# A nanobody against a HIRAN domain-containing protein

The target is a HIRAN domain-containing protein from Sporomusaceae.

Target sequence: MLKSIAMTLSNSLVKHGLPRPQALKRAWAMAKQGQFNAKAVGVTFGLRQTALMRLKKYSKEVITILLVHEPNQYDKNAVAVKVSVNRGRAFTIGYLPKLTASLWGRLVDKQKAAAKIVKITGGNGKNLGINFKLQLVA

Starting nanobody, numbered sequentially along the chain: EVQLVESGGGLVQAGGSLGLSCSASGLTFRIYEMGWYRQAPGKQREFVARIYIFGDADYADTVKGRFTISRDNAKNTVYLQMNSLKPEDTAVYYCSSLTVSGRFYWGQGTLVTVSS

Modelled complex:
Amino acid sequence: MLKSIAMTLSNSLVKHGLPRPQALKRAWAMAKQGQFNAKAVGVTFGLRQTALMRLKKYSKEVITILLVHEPNQYDKNAVAVKVSVNRGRAFTIGYLPKLTASLWGRLVDKQKAAAKIVKITGGNGKNLGINFKLQLVA
Amino acid sequence: EVQLVESGGGLVQAGGSLGLSCSASGLTFRIYEMGWYRQAPGKQREFVARIYIFGDADYADTVKGRFTISRDNAKNTVYLQMNSLKPEDTAVYYCSSLTVSGRFYWGQGTLVTVSS
Repeated sequence: MLKSIAMTLSNSLVKHGLPRPQALKRAWAMAKQGQFNAKAVGVTFGLRQTALMRLKKYSKEVITILLVHEPNQYDKNAVAVKVSVNRGRAFTIGYLPKLTASLWGRLVDKQKAAAKIVKITGGNGKNLGINFKLQLVA
Repeated sequence: EVQLVESGGGLVQAGGSLGLSCSASGLTFRIYEMGWYRQAPGKQREFVARIYIFGDADYADTVKGRFTISRDNAKNTVYLQMNSLKPEDTAVYYCSSLTVSGRFYWGQGTLVTVSS
């Protein structure tokens, strides 16, 4: 599990311009920490911007992030990012990026993944987004 | 089916301490997050504390430093240790859980009364 996560992270880092030695070192450090910074994608679709504006009004402590593996014909690893306020009905705010989902889809299925909100980003003429940490469950 | 059972409620004098527990039964899923909420008469239910499966916890500002949430994953049980209790802590305390499948569950509640 940890080795597989580290190797996939390393390959992603190389794709984004890091030389292989630095990519490996960083990927192993991230995997050992068990926590990863992440952002939801697809946050401008439908009513999601309106939902994010409403979320900004709440304290982070009452916001829960749920990861739901939603395989489909286009991405068998797709992971929906859902949010709930005060244990209310969860709604989809976006998805994990495709490369992130390729790692974390299996982890979600195996009950090895969790998420914790960091902040709602954007505003002042910029699209809103949501930052969170992905956490490995031992 | 999942059932949450709170215990430990009762009457306590201001400045005292009380421990609540909440046991989950009937689970075929791991509990991702557990929490405590409370509702005083005539008021809306409010967040008190939550704990993630990893042990990370969040607290309402009104209870920080006085209340401690913890969990025993082997027993599917969450605890709320309440110290330095005040009359304004009087409420029905509800346990809530979120499973990894995305479902929320609520207990029946346990009454905590803090006398002055």

All structures and binding effects here are computed, and only experiments could confirm them.

## The CDR loops and the target surface from Thr64 to Ala138

Trial 1 changes the nanobody's Tyr32 to Arg in CDR1 and Val100 to Ile in CDR3. Predicted affinity is lower, so the starting design remains the parent sequence. Tyr32 lies against target Ala114 and hydrogen bonds to the backbone of Ala115, while Val100 touches target Gln111. The variant has no reliable pose, leaving the role of each mutation unclear.

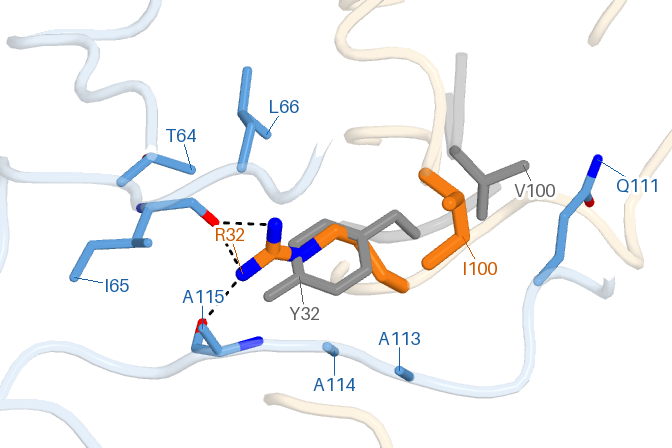
Tyr32 to Arg and Val100 to Ile near target Gln111, Ala114 and Ala115, with old side chains gray, new ones orange and target residues blue. Dashes in these pictures mark polar contacts in a single prediction; the text follows the consensus of the predictions, so the two can differ.

Trial 2 combines Ile53 to Thr in CDR2 with Phe104 to Trp in CDR3, and is expected to enhance affinity greatly. Thr53 keeps the contact with target Val137. Trp104, like Phe, rests on target Ser84 and Arg87, but also reaches Thr64 and hydrogen bonds to Ser84 and the Gly88 backbone. A larger ring with a polar NH may suit this patch, though Thr53 could also contribute. Both mutations enter the parent sequence.

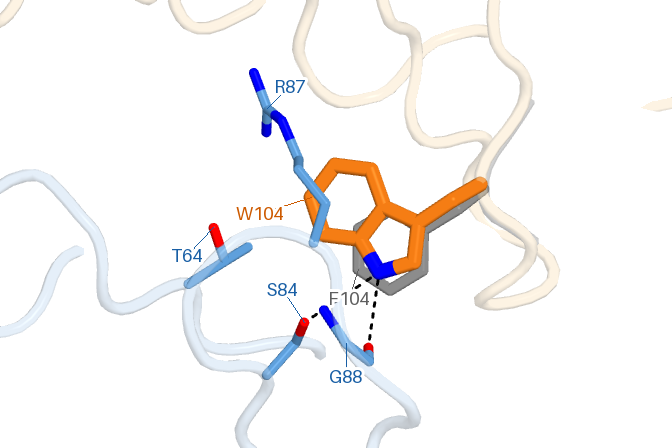
Phe104 to Trp beside target Thr64, Ser84, Arg87 and Gly88.

Trial 3 makes two CDR1 mutations, Arg30 to Tyr and Gly35 to Thr. The predicted effect is strongly negative, and both are dropped. Although Arg30 sits near the like charge of target Lys112, it hydrogen bonds to the backbone of Gln111 and Ala138, which Tyr may be unable to reproduce. Gly35 only grazes target Arg87. No dependable model of the new complex emerges.

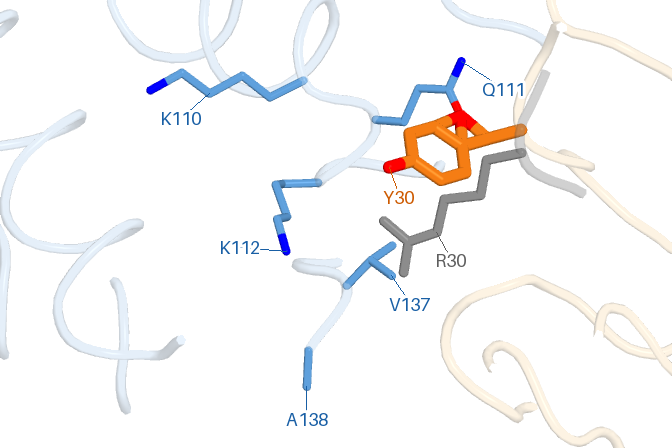
Arg30 to Tyr near target Gln111, Lys112, Val137 and Ala138.

In trial 4, Arg50 to Glu and Tyr52 to Phe in CDR2 accompany Trp104 to Asp. The variant badly underperforms in silico and is discarded. Arg50 hydrogen bonds to target Thr64 and the backbone of Lys60, Glu61 and Ile63, and Tyr52 leans on target Lys116. The new pose is uncertain, but Glu50 would offer no donor and face the negative target Glu61, while Asp104 gives up the ring.

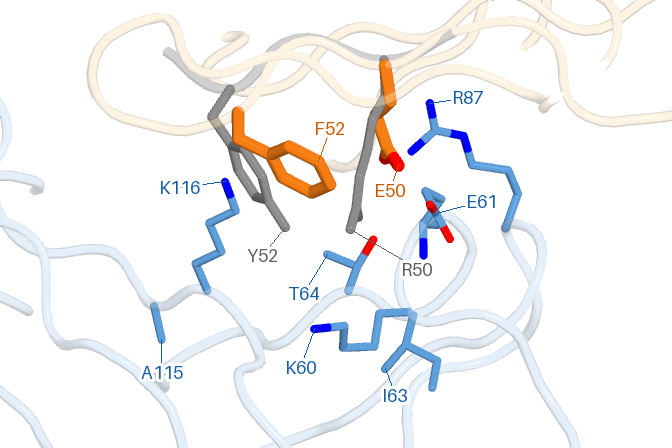
Arg50 to Glu and Tyr52 to Phe near target Glu61, Thr64 and Lys116, with the variant laid onto the earlier pose.

## The aromatic side chains and their neighbors

Trial 5 changes Tyr32 to Phe, Phe54 to Met in CDR2, and Trp104 to Phe. Predicted affinity is much lower, and the parent sequence stands. There, Tyr32 contacts target Leu66 and Ala114, and Phe54 covers target Ala114 and Gln135. The mutations remove a hydroxyl, a ring and the indole NH, respectively, but without a trustworthy pose none can be singled out.

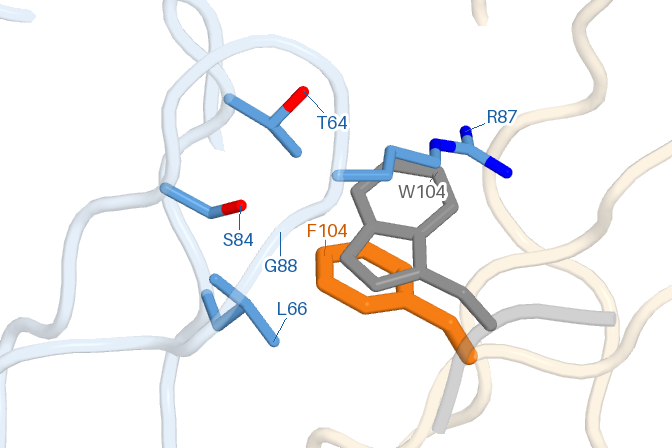
Trp104 to Phe among target Thr64, Leu66, Ser84, Arg87 and Gly88.

Trial 6 pairs Tyr32 to Asn with Asp58 to Asn in CDR2. This is predicted to be very harmful, so neither is kept. Asn32 offers less surface to target Leu66 and Ala114, and Asn58 removes a charge beside target Glu61. The variant cannot be placed with confidence, and the old contacts do not settle why.

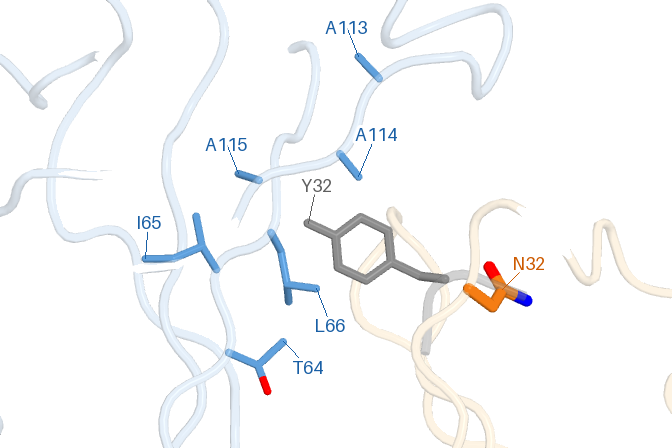
Tyr32 to Asn near target Leu66, Ala114 and Ala115.

Trial 7, Tyr32 to Ser with Gly102 to Val in CDR3, is expected to reduce affinity sharply and is set aside. Ser is much smaller than the ring that meets target Leu66 and Ala114. Gly102 just brushes target Leu66, and a branched Val could restrict the loop's shape. With no secure pose, both explanations are tentative.

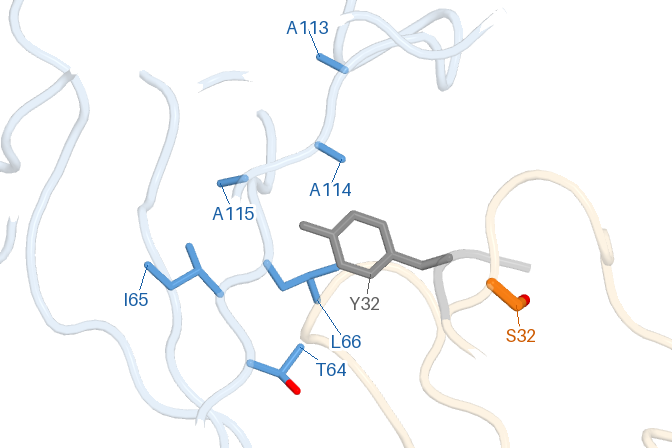
Tyr32 to Ser near target Leu66 and Ala114, with the variant laid onto the earlier pose.

Trial 8 alters CDR3 with Ser96 to Glu and Gly102 to Leu. The predicted effect is large and negative, and the parent sequence is unchanged. Ser96 hydrogen bonds to target Arg87. Glu might seem a natural partner for that arginine, but a longer side chain may not fit. The binding mode is unresolved, and Leu102 could also be responsible.

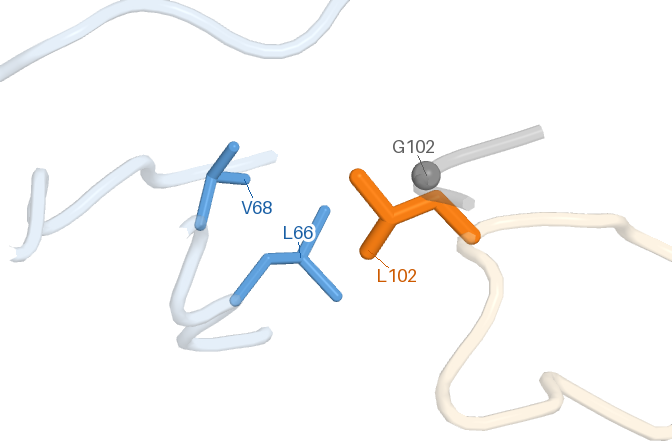
Gly102 to Leu near target Leu66 and Val68.

Trial 9 introduces Tyr32 to Arg and Trp104 to Lys. Predicted affinity falls steeply, and neither is retained. Both aromatic contacts give way to flexible cations, and no convincing pose results. Lys104 would put a positive charge where the ring lies on target Arg87, a plausible source of repulsion.

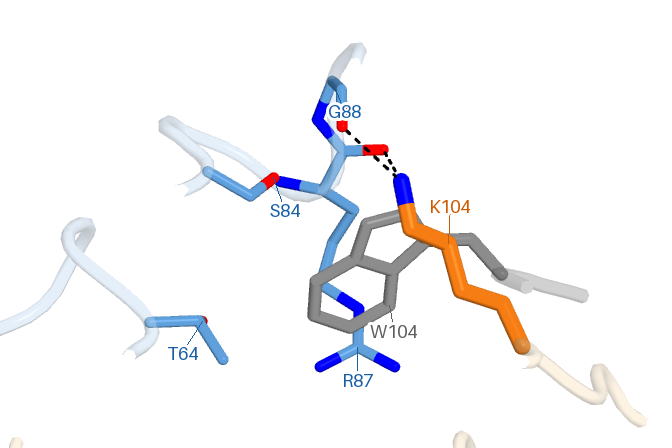
Trp104 to Lys beside target Thr64, Ser84, Arg87 and Gly88.

Trial 10 combines Tyr32 to Met, Phe54 to His and Trp104 to Asp. It underperforms by a wide margin in silico and is rejected. Both rings on target Ala114 are replaced, as is the one on target Arg87. The pose is again doubtful, but the result suggests that an opposite charge near Arg87 cannot make up for so much altered packing.

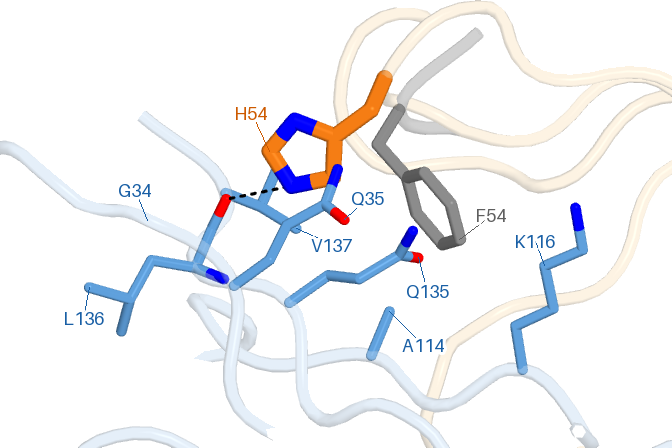
Phe54 to His near target Ala114, Lys116, Gln135 and Val137.

## The flanks at target Gln111 and Leu66

Trial 11 changes Tyr59 to Arg in CDR2 and Val100 to Asp. The pair is predicted to be highly harmful and is not adopted. Tyr59 hardly reaches target Glu61, whereas Val100 sits against target Gln111. Partly burying a carboxylate there could be costly, though the variant gives no reliable pose to check.

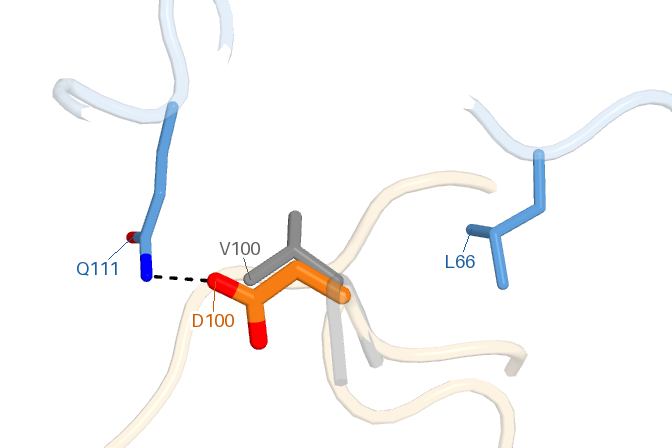
Val100 to Asp near target Leu66 and Gln111.

Trial 12 brings together Phe29 to Ser in CDR1, Tyr52 to Phe and Trp104 to Phe. It outperforms the parent sequence in silico and replaces it. Phe29 has no stable target contact, but Ser29 hydrogen bonds to target Gln111. Nearby, Arg30 gains packing on target Ala138, and Tyr32 gains packing on target Ala115 and a hydrogen bond to Gln135. Phe52 still meets target Lys116.

Phe104 keeps its packing on target Thr64, Ser84 and Arg87 without the indole's hydrogen bonds. Glu33 and Arg50 also lose their bonds to target Thr64, and Phe54 leaves target Ala114. A better-seated CDR1 may outweigh these losses. Phe52 and Phe104 each appear in an earlier unfavorable combination, so those results do not rule them out individually.

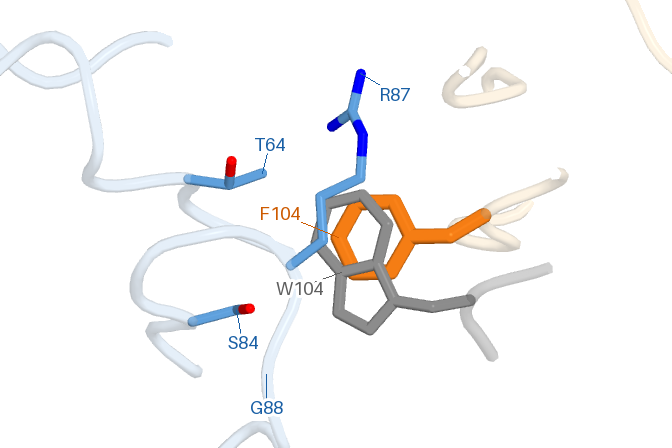
Trp104 to Phe beside target Thr64, Ser84, Arg87 and Gly88.

Trial 13, Tyr32 to Asn with Ser101 to Tyr in CDR3, leaves predicted affinity about the same, and the parent sequence stays. Tyr32 spans target Ala114, Ala115, Gln135 and Val137, but Asn32 holds only Ala114. Tyr101 touches target Gln111 as Ser does. Ser29 loses its hydrogen bond, while Phe54 gains target Lys116 and Lys133, and Asp56 gains target Lys116. These gains may compensate, so Tyr32 is not indispensable in every setting.

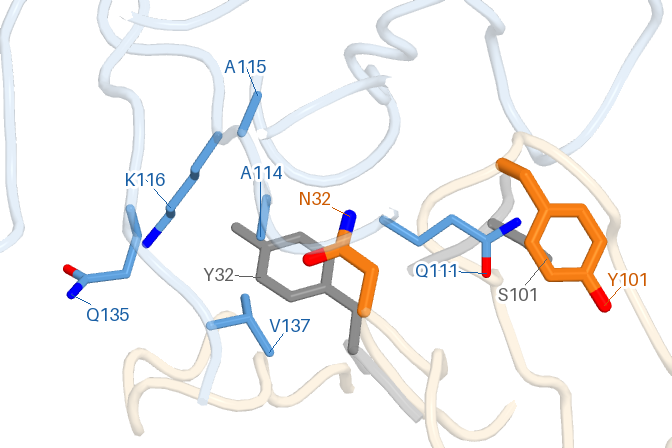
Tyr32 to Asn and Ser101 to Tyr near target Gln111, Ala114, Gln135 and Val137.

Trial 14 makes Gly35 to Lys, Phe54 to Leu and Phe104 to Pro. Predicted affinity is far lower, and all are dropped. Lys35 hydrogen bonds to the target Glu61 backbone but presses its charge against target Arg87. Leu54 touches target Gln135 instead of Leu136, and Pro104 keeps only target Arg87. Tyr37 and Ser96 stop packing on that arginine, and Leu98 leaves target Leu66. Repulsion and lost packing probably both matter.

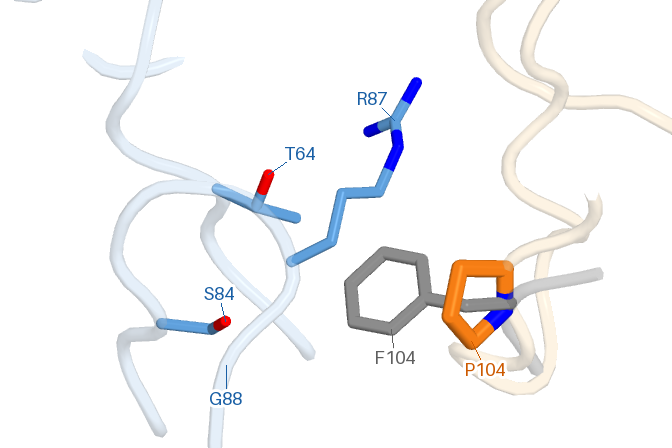
Phe104 to Pro near target Thr64, Ser84, Arg87 and Gly88.

Trial 15 changes Ser97 to Glu in CDR3 and Gly102 to Tyr. This is predicted to be harmless but no improvement, so it is not carried forward. Glu97, like Ser, scarcely meets target Arg87. Tyr102 lies along target Leu66, Leu67 and Val68 and hydrogen bonds to the Leu67 backbone, so a large residue can fit here. However, Ser29 and Tyr32 lose their bonds to target Gln111 and Gln135, which may cancel the gain.

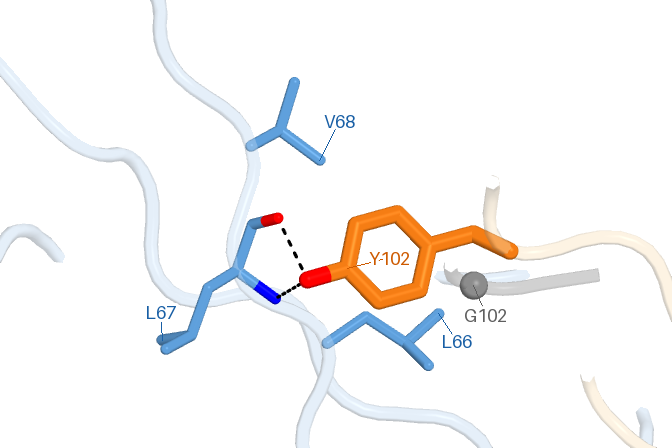
Gly102 to Tyr beside target Leu66, Leu67 and Val68.

## The charged contacts at target Arg87 and Glu61

Trial 16 pairs Ser96 to Lys with Val100 to Ile. It is expected to reduce affinity greatly, and the parent sequence is retained. Lys96 hydrogen bonds to target Asn86 instead of Arg87, and Ile100 only skims target Leu66 and Gln111, where Val fits against Gln111 and Val137. The whole nanobody shifts, breaking Ser29's hydrogen bond and moving Tyr32 toward target Thr64 and Leu66. Extra bulk at either position, or the new charge, may displace it.

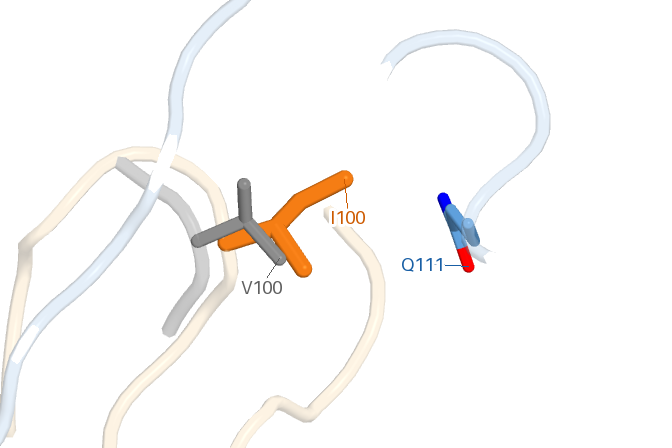
Val100 to Ile near target Gln111, with the old binder laid onto the new pose.

Trial 17 changes Arg50 to Lys and Asp58 to Asn. The predicted effect is positive, and both join the parent sequence. Lys50 keeps the hydrogen bond to the target Glu61 backbone, but not Arg's packing there or its bond to Ile63. Asn58 still rests on target Glu61, now without a like charge, and Phe54 gains target Val137. Relief of repulsion is a plausible cause, although Asn58 is also part of the unfavorable trial 6 and is never tested alone.

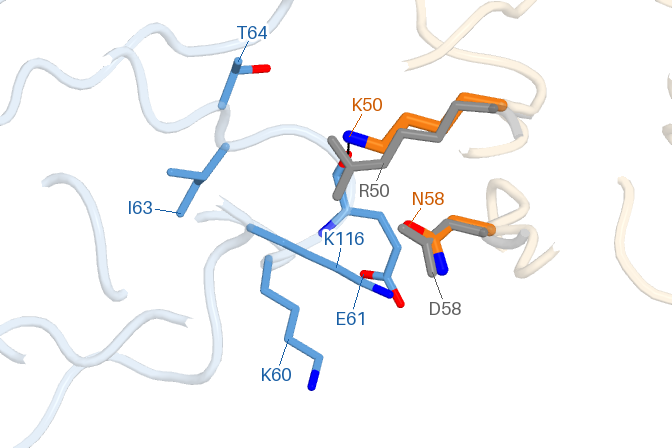
Arg50 to Lys and Asp58 to Asn near target Glu61, Ile63, Thr64 and Lys116.

## What the target wants from a binder

The best design comes from trial 17 and carries Phe29 to Ser, Arg50 to Lys, Tyr52 to Phe, Ile53 to Thr and Asp58 to Asn. Its predicted affinity is far higher than the starting design's, and its interface is modelled with confidence.

Final sequence: EVQLVESGGGLVQAGGSLGLSCSASGLTSRIYEMGWYRQAPGKQREFVAKIFTFGDANYADTVKGRFTISRDNAKNTVYLQMNSLKPEDTAVYYCSSLTVSGRFYWGQGTLVTVSS

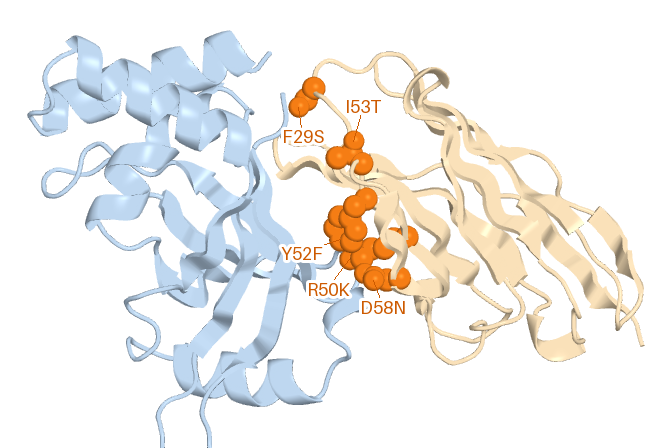
The final complex, with the target pale blue, the binder pale orange and side chains that differ from the start as orange spheres.

The predictions favor surrounding target Arg87 with a Glu33 salt bridge, a small Ser96 and aromatic rings at binder positions 37, 104 and 106. Either Phe or Trp can serve at 104. Near target Glu61, they favor Phe47, a positive hydrogen bond donor at 50 and, alongside Lys50, a neutral amide at 58. Target Lys116 takes packing from Phe52 and a salt bridge from Asp56.

Across target Ala114, Gln135 and Val137, the preferred model uses Tyr32 and Phe54, though Asn32 is tolerated in one combination. Ser29 and Arg30 hydrogen bond to target Gln111 and the Ala138 backbone, respectively, while the compact Val100 packs on target Gln111 and Leu98 covers target Leu66.

The predictions disfavor combinations that remove the ring at 104, enlarge positions 35 or 96, replace Val100, put positive charge beside target Arg87 or add negative charge beside target Glu61. Because every trial changes several residues, these preferences remain inferences about individual positions.